Interviewer: A lone lysine stands out among the glutamates, leucines and prolines of this site on a bacterial DUF5615 domain-containing protein. We start with two sequences, each numbered straight through, without antibody numbering.

Target: MKFLVDENVRKEVIEFLESSGYEVLLVPPGAEDEEIAQIAKETKSIILTHDQHFANILAYPPQEFSGIIRIKIHPPKAEDITAALHNLLNKLSYEEINKRLIVLEKDGFRIR

Starting nanobody: EVQLVESGGGLVQAGGSLRLSCVASGITLINRQMAWYRQPPGNERDWVATIKNEDIAYADSVKGRFTVSRDNAKNTLYLQMNSLEPEDTATYYCWDGRDDIWGQGTLVTVSS

Computed backbone of the complex, before any changes:
């Protein structure tokens, strides 16, 4: 399972994913949303982002992606995001994440 | 200390080819995310390609013409540029995603 992580995701969250055995790709600095989408499709990576633009299913239909996890946790404390991610990844397989939009919240997640 | 040194730039006529090299020291390229960027004269730096192990993605403007590869024994990243166009004129940089290190760049000039 691979994650494409934008520059707004905290380093501690990236370290959690790596220490859990997942591959992490960083969004190249200065990349446009369309370039991020293209990298995710070509590398078959799950997009992990705070950006609500990727939750727009008309612009980014989830069926075209290997998964989109939009972080909706306020304030965006690394320990809260890590705990929510840990819970999500324990409950969902790759097959259940693939082609889905998932909204990550402090106390759980919603599959859209 | 991580250092990246690009070479192989020069003057080439449209339709021509060049191969750029980026020699890394202080790291190994295995399991390391690397990228190529370019900065056209007077413009912002643009993403060209990214590579981590077997995961490769290209910007649309270069797809099919440019190929990124690496030689782990020589600790060198390559950018093979074919069917060059005047719009490819830029200083080309390699980037190390882990430590956010940039090379000094190598100038490619494509004449019409």
């Amino acid at each position: 399972m691979k994650f494409l992580v934008d520059e707004n995701v905290r380093k501690e969250v990236i370290e959690f994913l790596e220490s859990s055995g997942y591959e992490v790709l960083l969004v190249p600095p200065g990349a446009e949303d369309e370039e991020i989408a293209q990298i995710a499709k070509e590398t078959k990576s799950i997009i992990l982002t705070h950006d609500q633009h990727f939750a727009n299913i008309l612009a980014y239909p989830p069926q075209e992606f290997s998964g989109i996890i939009r972080i909706k946790i306020h304030p965006p404390k690394a320990e809260d995001i890590t705990a929510a991610l840990h819970n999500l990844l324990n409950k969902l397989s790759y097959e259940e994440i693939n082609k889905r939009l998932i909204v990550l919240e402090k106390d759980g997640f919603r599959i859209r | 200390e991580v250092q990246l040194v690009e070479s192989g730039g020069g003057l080439v006529q449209a339709g021509g080819s060049l191969r750029l090299s980026c020699v890394a020291s202080g790291i190994t390229l295995i399991n390391r995310q690397m990228a190529w960027y370019r900065q056209p004269p007077g413009n912002e730096r643009d993403w060209v390609a990214t590579i981590k192990n077997e995961d490769i993605a290209y910007a649309d403007s270069v797809k099919g013409r440019f190929t990124v590869s690496r030689d782990n024994a020589k600790n060198t990243l390559y950018l093979q540029m074919n069917s060059l166009e005047p719009e490819d004129t830029a200083t080309y940089y390699c980037w190390d995603g882990r430590d956010d290190i940039w090379g000094q760049g190598t100038l490619v000039t494509v004449s019409s």

Designer: The structures and every rise or fall in binding are computed, with no measurement to confirm them.

Interviewer: Round one is N53D + W95Y. The binder's N53 grazes target E23, and W95 rests on target P29. Tighter or looser?

Designer: Far looser, by prediction, with no reliable pose. An acid beside E23 or a smaller ring against proline could be responsible.

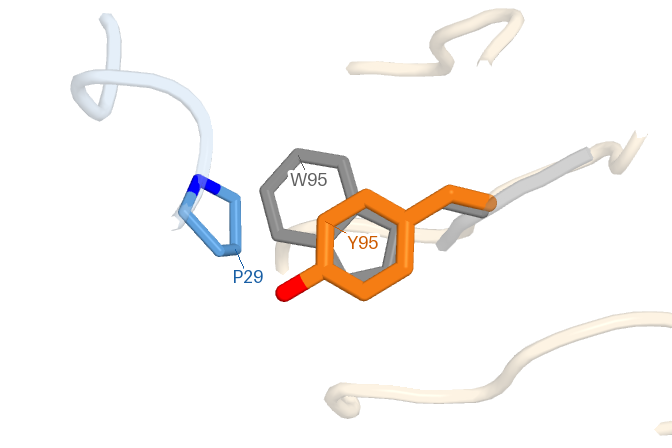
W95Y beside target P29, with the old side chain gray, the new one orange and target residues blue. These views use one predicted model apiece and draw its polar contacts as dashes; only those that persist from model to model count as bonds in the text.

Interviewer: Binder Q33 lies against target L25 and L26, hydrogen-bonding to L26's backbone. A57 touches target I39 and E42, and Y58's backbone bonds to target Q38 and E42. True or false: Q33F + A57Q + Y58K strengthens binding.

Designer: False; predicted binding collapses, and no clear pose emerges. Phenylalanine cannot make glutamine's hydrogen bond, though any of the swaps might contribute.

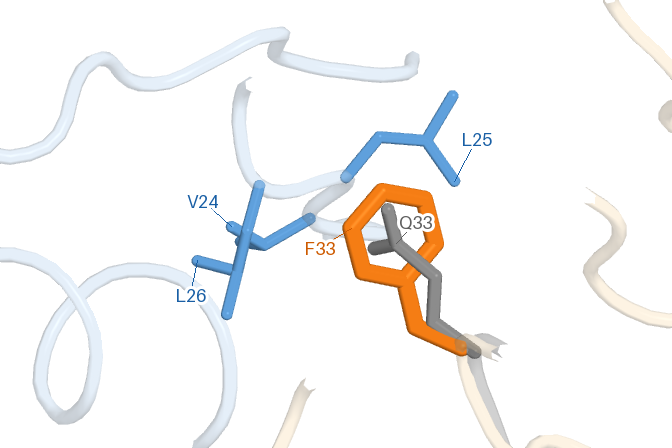
Q33F laid onto the earlier pose, near target V24, L25 and L26.

Interviewer: Binder K52 touches target L25 and bonds to V24's backbone, while L29 and D100 make no lasting contact. Does L29I + K52F + D100N change the hold?

Designer: Yes, the modelled hold is far better, making this the parent. F52 lies against target E23 and L25, N100 reaches P29, and I29 stays clear. Binder Y37 trades its bond to P29's backbone for one to E35, and N53 bonds to E23. An aromatic ring plausibly suits the leucine, but credit can't be divided yet.

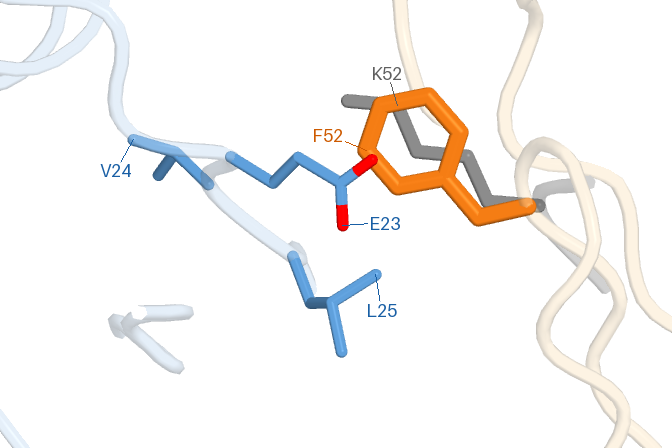
K52F with target E23, V24 and L25.

Interviewer: Binder D55 forms a salt bridge with target K2 but sits near the like-charged E23. N100 touches P29. Would D55Y + N100V bind differently?

Designer: Yes, much more weakly in the prediction. Y55 leans on K2 and V100 still meets P29. The lost bridge, tyrosine's bulk or the missing amide could each matter.

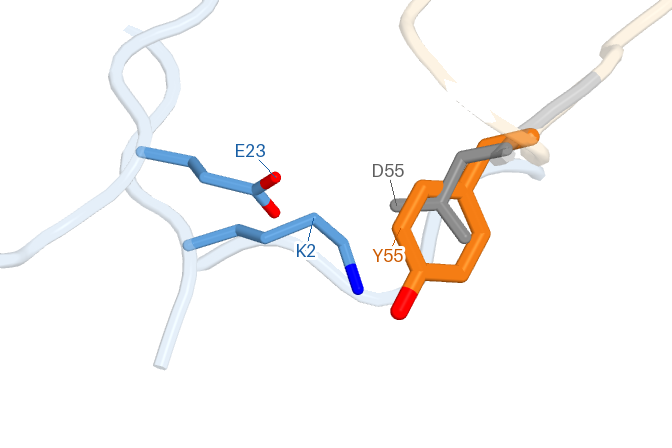
D55Y near target K2 and E23.

Interviewer: What comes of Q33K + A59Y? Q33 has its backbone bond, and binder A59 brushes target Q38.

Designer: A large predicted reduction, without a dependable pose. Lysine may fit the strand poorly, or tyrosine may crowd the helix.

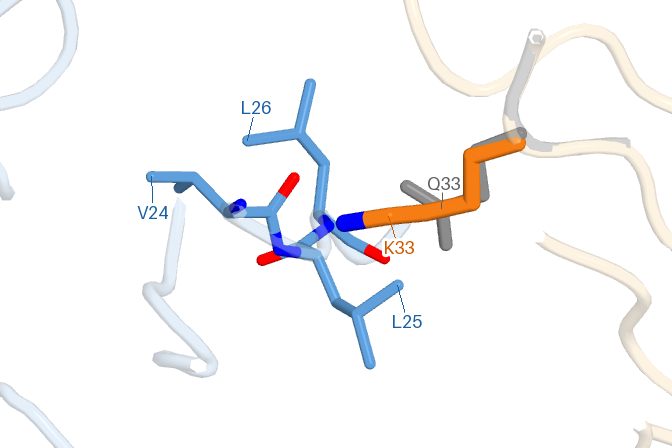
Q33K laid onto the earlier pose, beside target V24, L25 and L26.

Interviewer: N100D alone alters the residue on target P29. Tighter or looser than the parent?

Designer: Much looser, as computed, and the pose becomes uncertain. The shapes are similar, so charge is the likely problem on this acidic surface. That suggests D100N helped earlier.

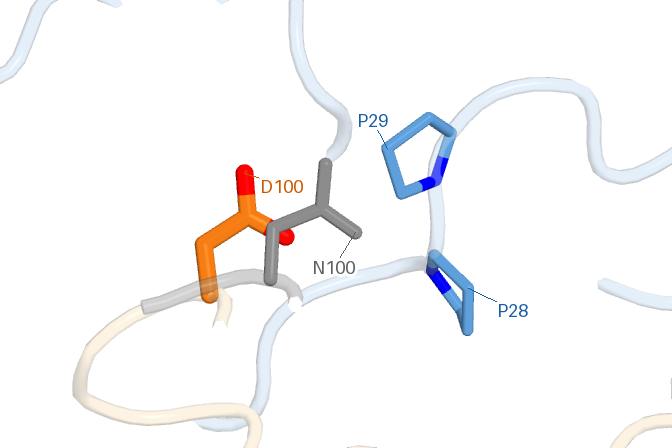
N100D beside target P28 and P29.

Interviewer: Binder G97 and R98 skim target L26, which Q33 grips, and R98 also skims E18. True or false: Q33L + G97R + R98H improves binding.

Designer: False; expected binding falls steeply, with no convincing placement. Leucine removes the hydrogen bond, and arginine may not fit where glycine was.

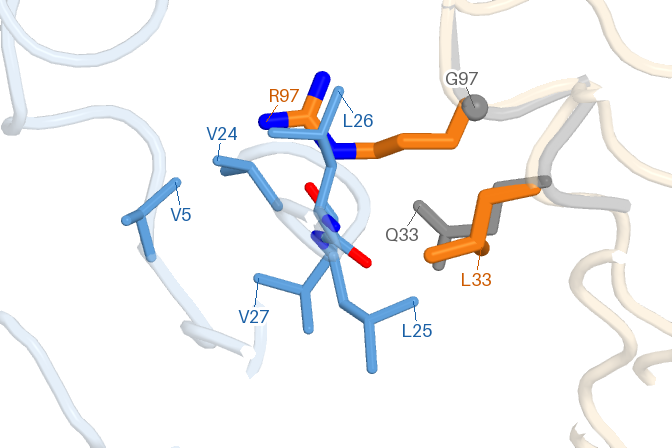
Q33L and G97R laid onto the earlier pose, with target V5 and V24 through V27.

Interviewer: Q33L + W95Y + N100T changes the residues on target L25 and L26, on L26 through P28, and on P29, respectively. Does the hold differ?

Designer: Yes, it is predicted to lose hold badly, leaving no settled pose. Several contacts along one stretch change together, so the cause is unclear.

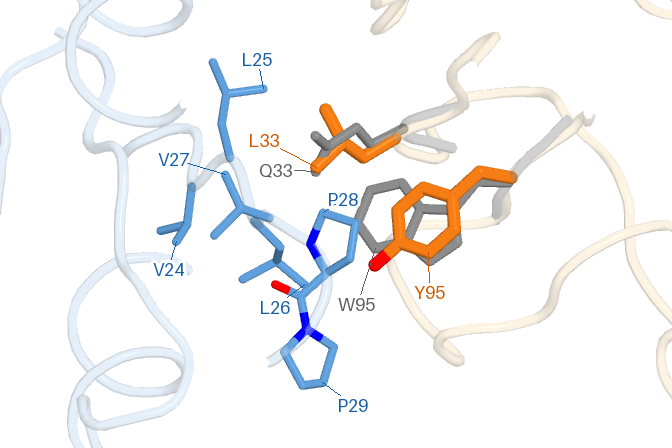
Q33L and W95Y laid onto the earlier pose, along target V24 through P29.

Interviewer: Would Q33L by itself, at the L25 and L26 contact, bind differently?

Designer: Yes, far more weakly in the model. The nanobody adopts another pose, with L33 against target N8, H50 and P76. Even beside leucines, a greasy side chain apparently cannot replace glutamine's backbone bond.

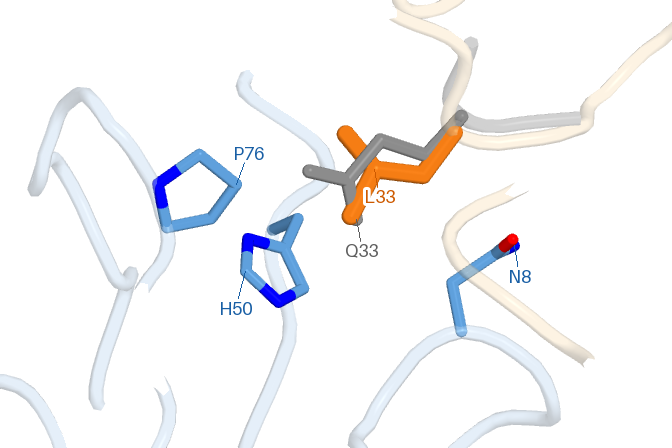
Q33L with target N8, H50 and P76, the old binder laid onto the new pose.

Interviewer: What about Q33E + N53L? Q33 bonds to target L26, and N53 to E23.

Designer: A large computed reduction, and no trustworthy pose. Glutamate keeps glutamine's shape but loses its hydrogen-bond donor, while leucine cannot bond to E23. Either could hurt.

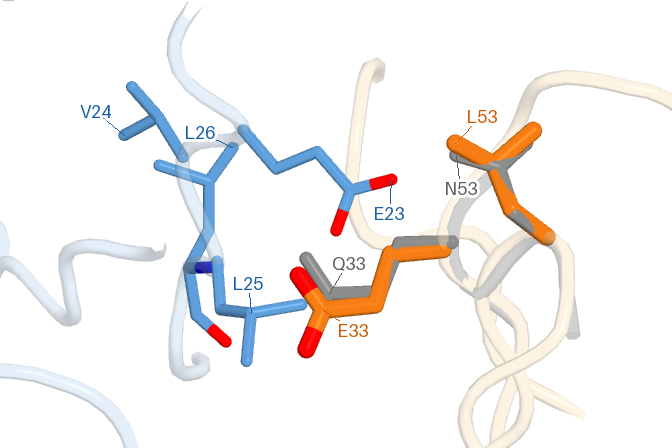
Q33E and N53L laid onto the earlier pose, with target E23 through L26.

Interviewer: Binder F52 touches target E23 and L25, and A57 touches E42. Is F52W + A57T tighter or looser?

Designer: Far looser by prediction, with the placement unresolved. Both side chains grow, so crowding is possible.

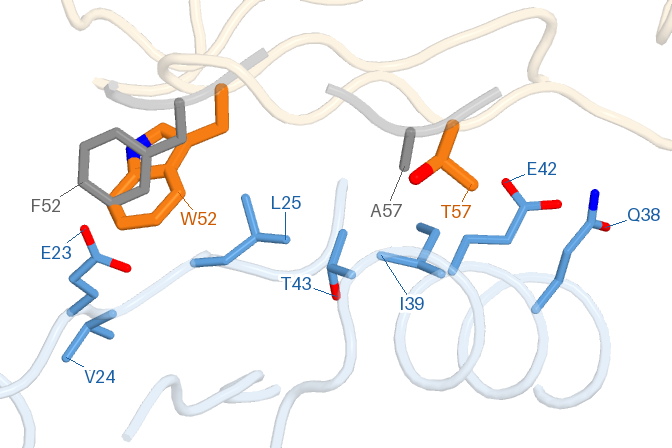
F52W and A57T near target E23, L25, I39, E42 and T43.

Interviewer: Binder Y58 only brushes target E42, as G97 does L26. True or false: Y58F + G97A strengthens binding.

Designer: True, predicted binding improves, and this becomes the parent. F58 remains marginal, while A97 settles against L26, its methyl probably filling a small gap.

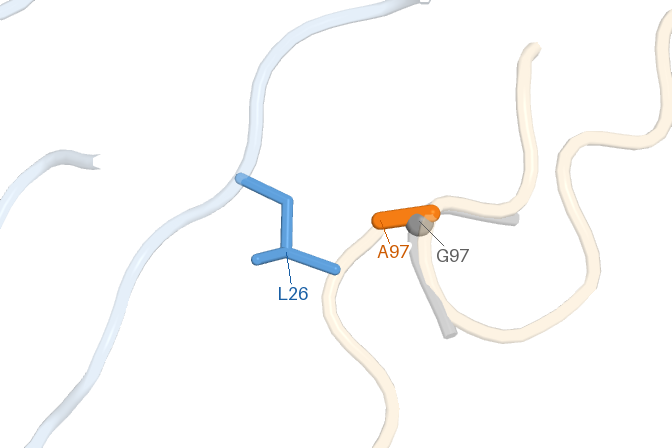
G97A beside target L26.

Interviewer: F52 meets target E23 and L25, D55 pairs with K2, and A97 touches L26. Does F52W + D55L + A97F alter the hold?

Designer: Yes, the modelled hold is much poorer, with no credible pose. The larger rings may overfill their spaces, and leucine's part can't be separated.

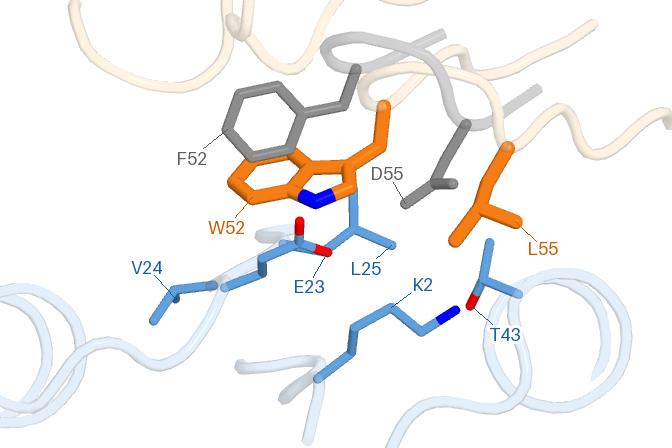
F52W and D55L with target K2, E23, V24, L25 and T43.

Interviewer: Would D55I alone bind differently? It replaces the aspartate between target K2 and E23.

Designer: Yes, more strongly as computed, so it is carried forward. I55 nestles against K2 and T43. The salt bridge is dispensable, perhaps because repulsion from E23 offset it and isoleucine fits the nonpolar parts of those neighbors.

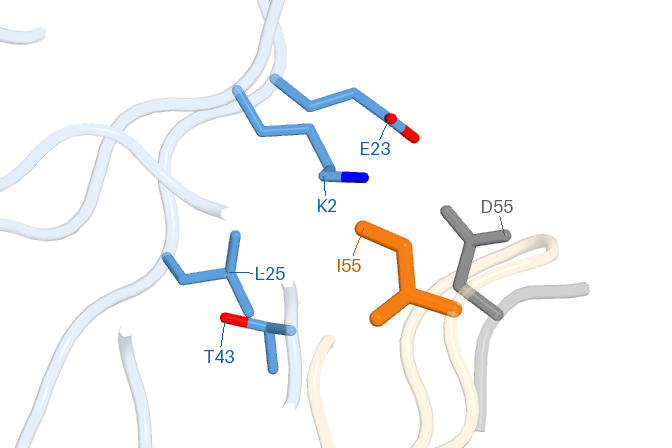
D55I among target K2, E23, L25 and T43.

Interviewer: What is the outcome of F58Y, where the binder's ring grazes target E42?

Designer: No meaningful predicted shift, so the parent keeps F58. Tyrosine is just as peripheral, which points to G97A as the source of that earlier gain.

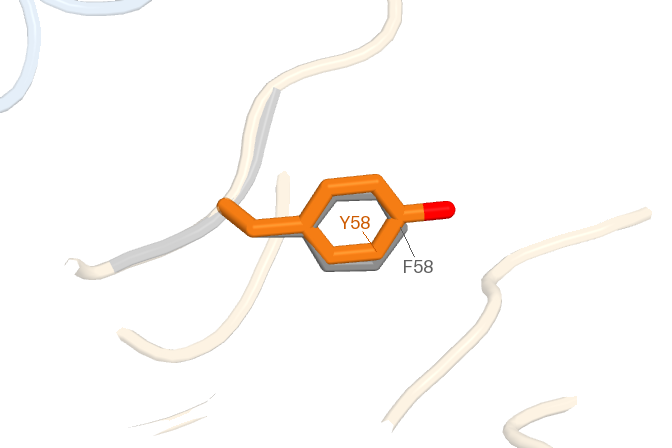
F58Y, with no target residue close enough to draw.

Interviewer: F52 rests on target L25, I55 on K2 and T43, and N100 on P29. Is F52K + I55A + N100D tighter or looser?

Designer: Much looser, the prediction says. K52 forms a salt bridge with E18 and bonds to V24's backbone, but A55 leaves K2 for L25, D100 hardly reaches P29, and Y37 loses E35. The new polar contacts seemingly can't compensate.

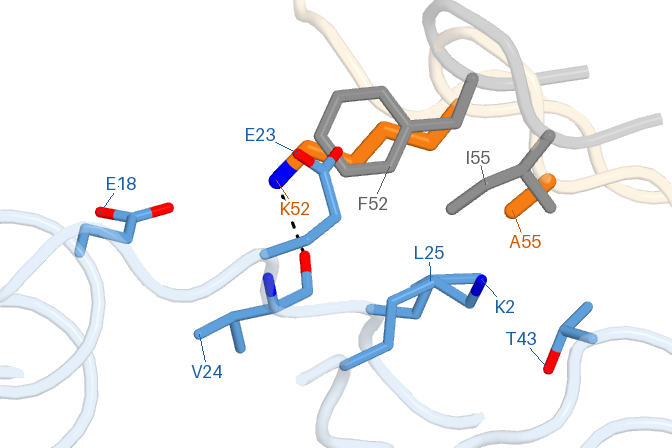
F52K and I55A with target K2, E18, E23, V24, L25 and T43.

Interviewer: True or false: Q33L + N100R, at the target L26 and P29 contacts, strengthens binding.

Designer: False; computed binding drops sharply, without a definite pose. Q33L was damaging alone, so this says little about arginine.

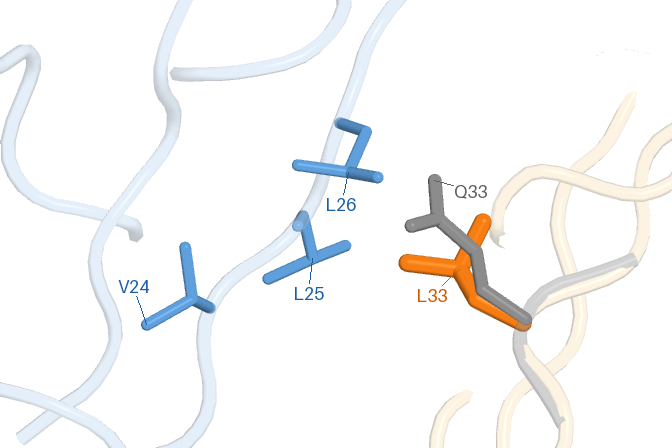
Q33L laid onto the earlier pose, beside target V24, L25 and L26.

Interviewer: I55 touches target K2 and T43, A57 touches E42 and T43, and N100 touches P29. Does I55E + A57L + N100G change the hold?

Designer: Yes, it is expected to weaken. E55 bridges to K2 but sits near E23, L57 meets K2, L25 and T43, and G100 loses contact. Binder R45 takes E35 from Y37, and Q33 stops packing against L26. That rearrangement may cost more than the bridges return.

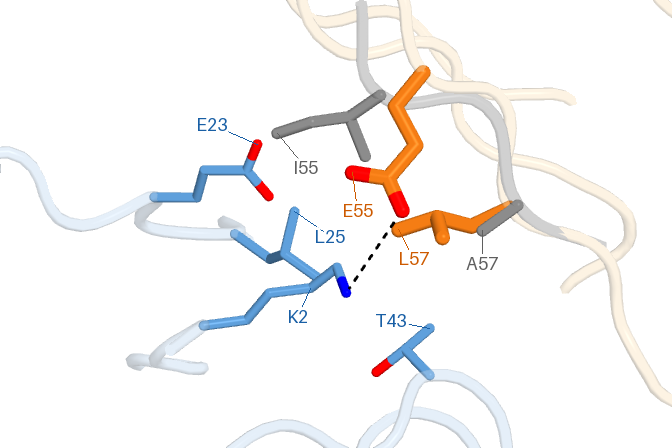
I55E and A57L with target K2, E23, L25 and T43, the old binder laid onto the new pose.

Interviewer: Which design comes out best?

Designer: The one carrying L29I + K52F + D55I + Y58F + G97A + D100N. It is predicted to bind far better than the start, with a confidently modelled interface.

Final nanobody: EVQLVESGGGLVQAGGSLRLSCVASGITIINRQMAWYRQPPGNERDWVATIFNEIIAFADSVKGRFTVSRDNAKNTLYLQMNSLEPEDTATYYCWDARDNIWGQGTLVTVSS

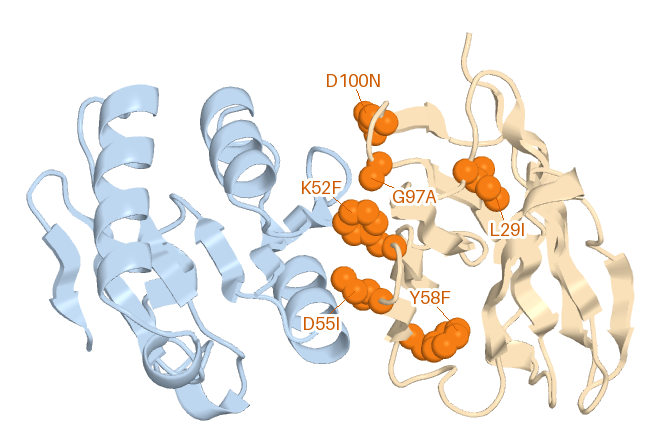
The final complex, target pale blue and binder pale orange, with side chains that differ from the start as orange spheres.

Interviewer: What does this target want from a binder?

Designer: The predictions favor glutamine at binder position 33, bonded to target L26's backbone, with nonpolar packing around it: F52 on L25, A97 on L26, and W95 along L26 through P28. They prefer isoleucine to aspartate at 55, against K2 and T43, and neutral asparagine at 100, against P29. N53 bonds to E23, while Y37, W47, A57 and K63 cover the helix from E35 to T43. Position 58 accepts phenylalanine or tyrosine.

They argue against replacing Q33, putting aspartate at 100, or assuming a salt bridge beats good packing. Tryptophan at 52, tyrosine at 95 and larger residues at 57 or 97 also look unfavorable, though those appear only alongside other swaps.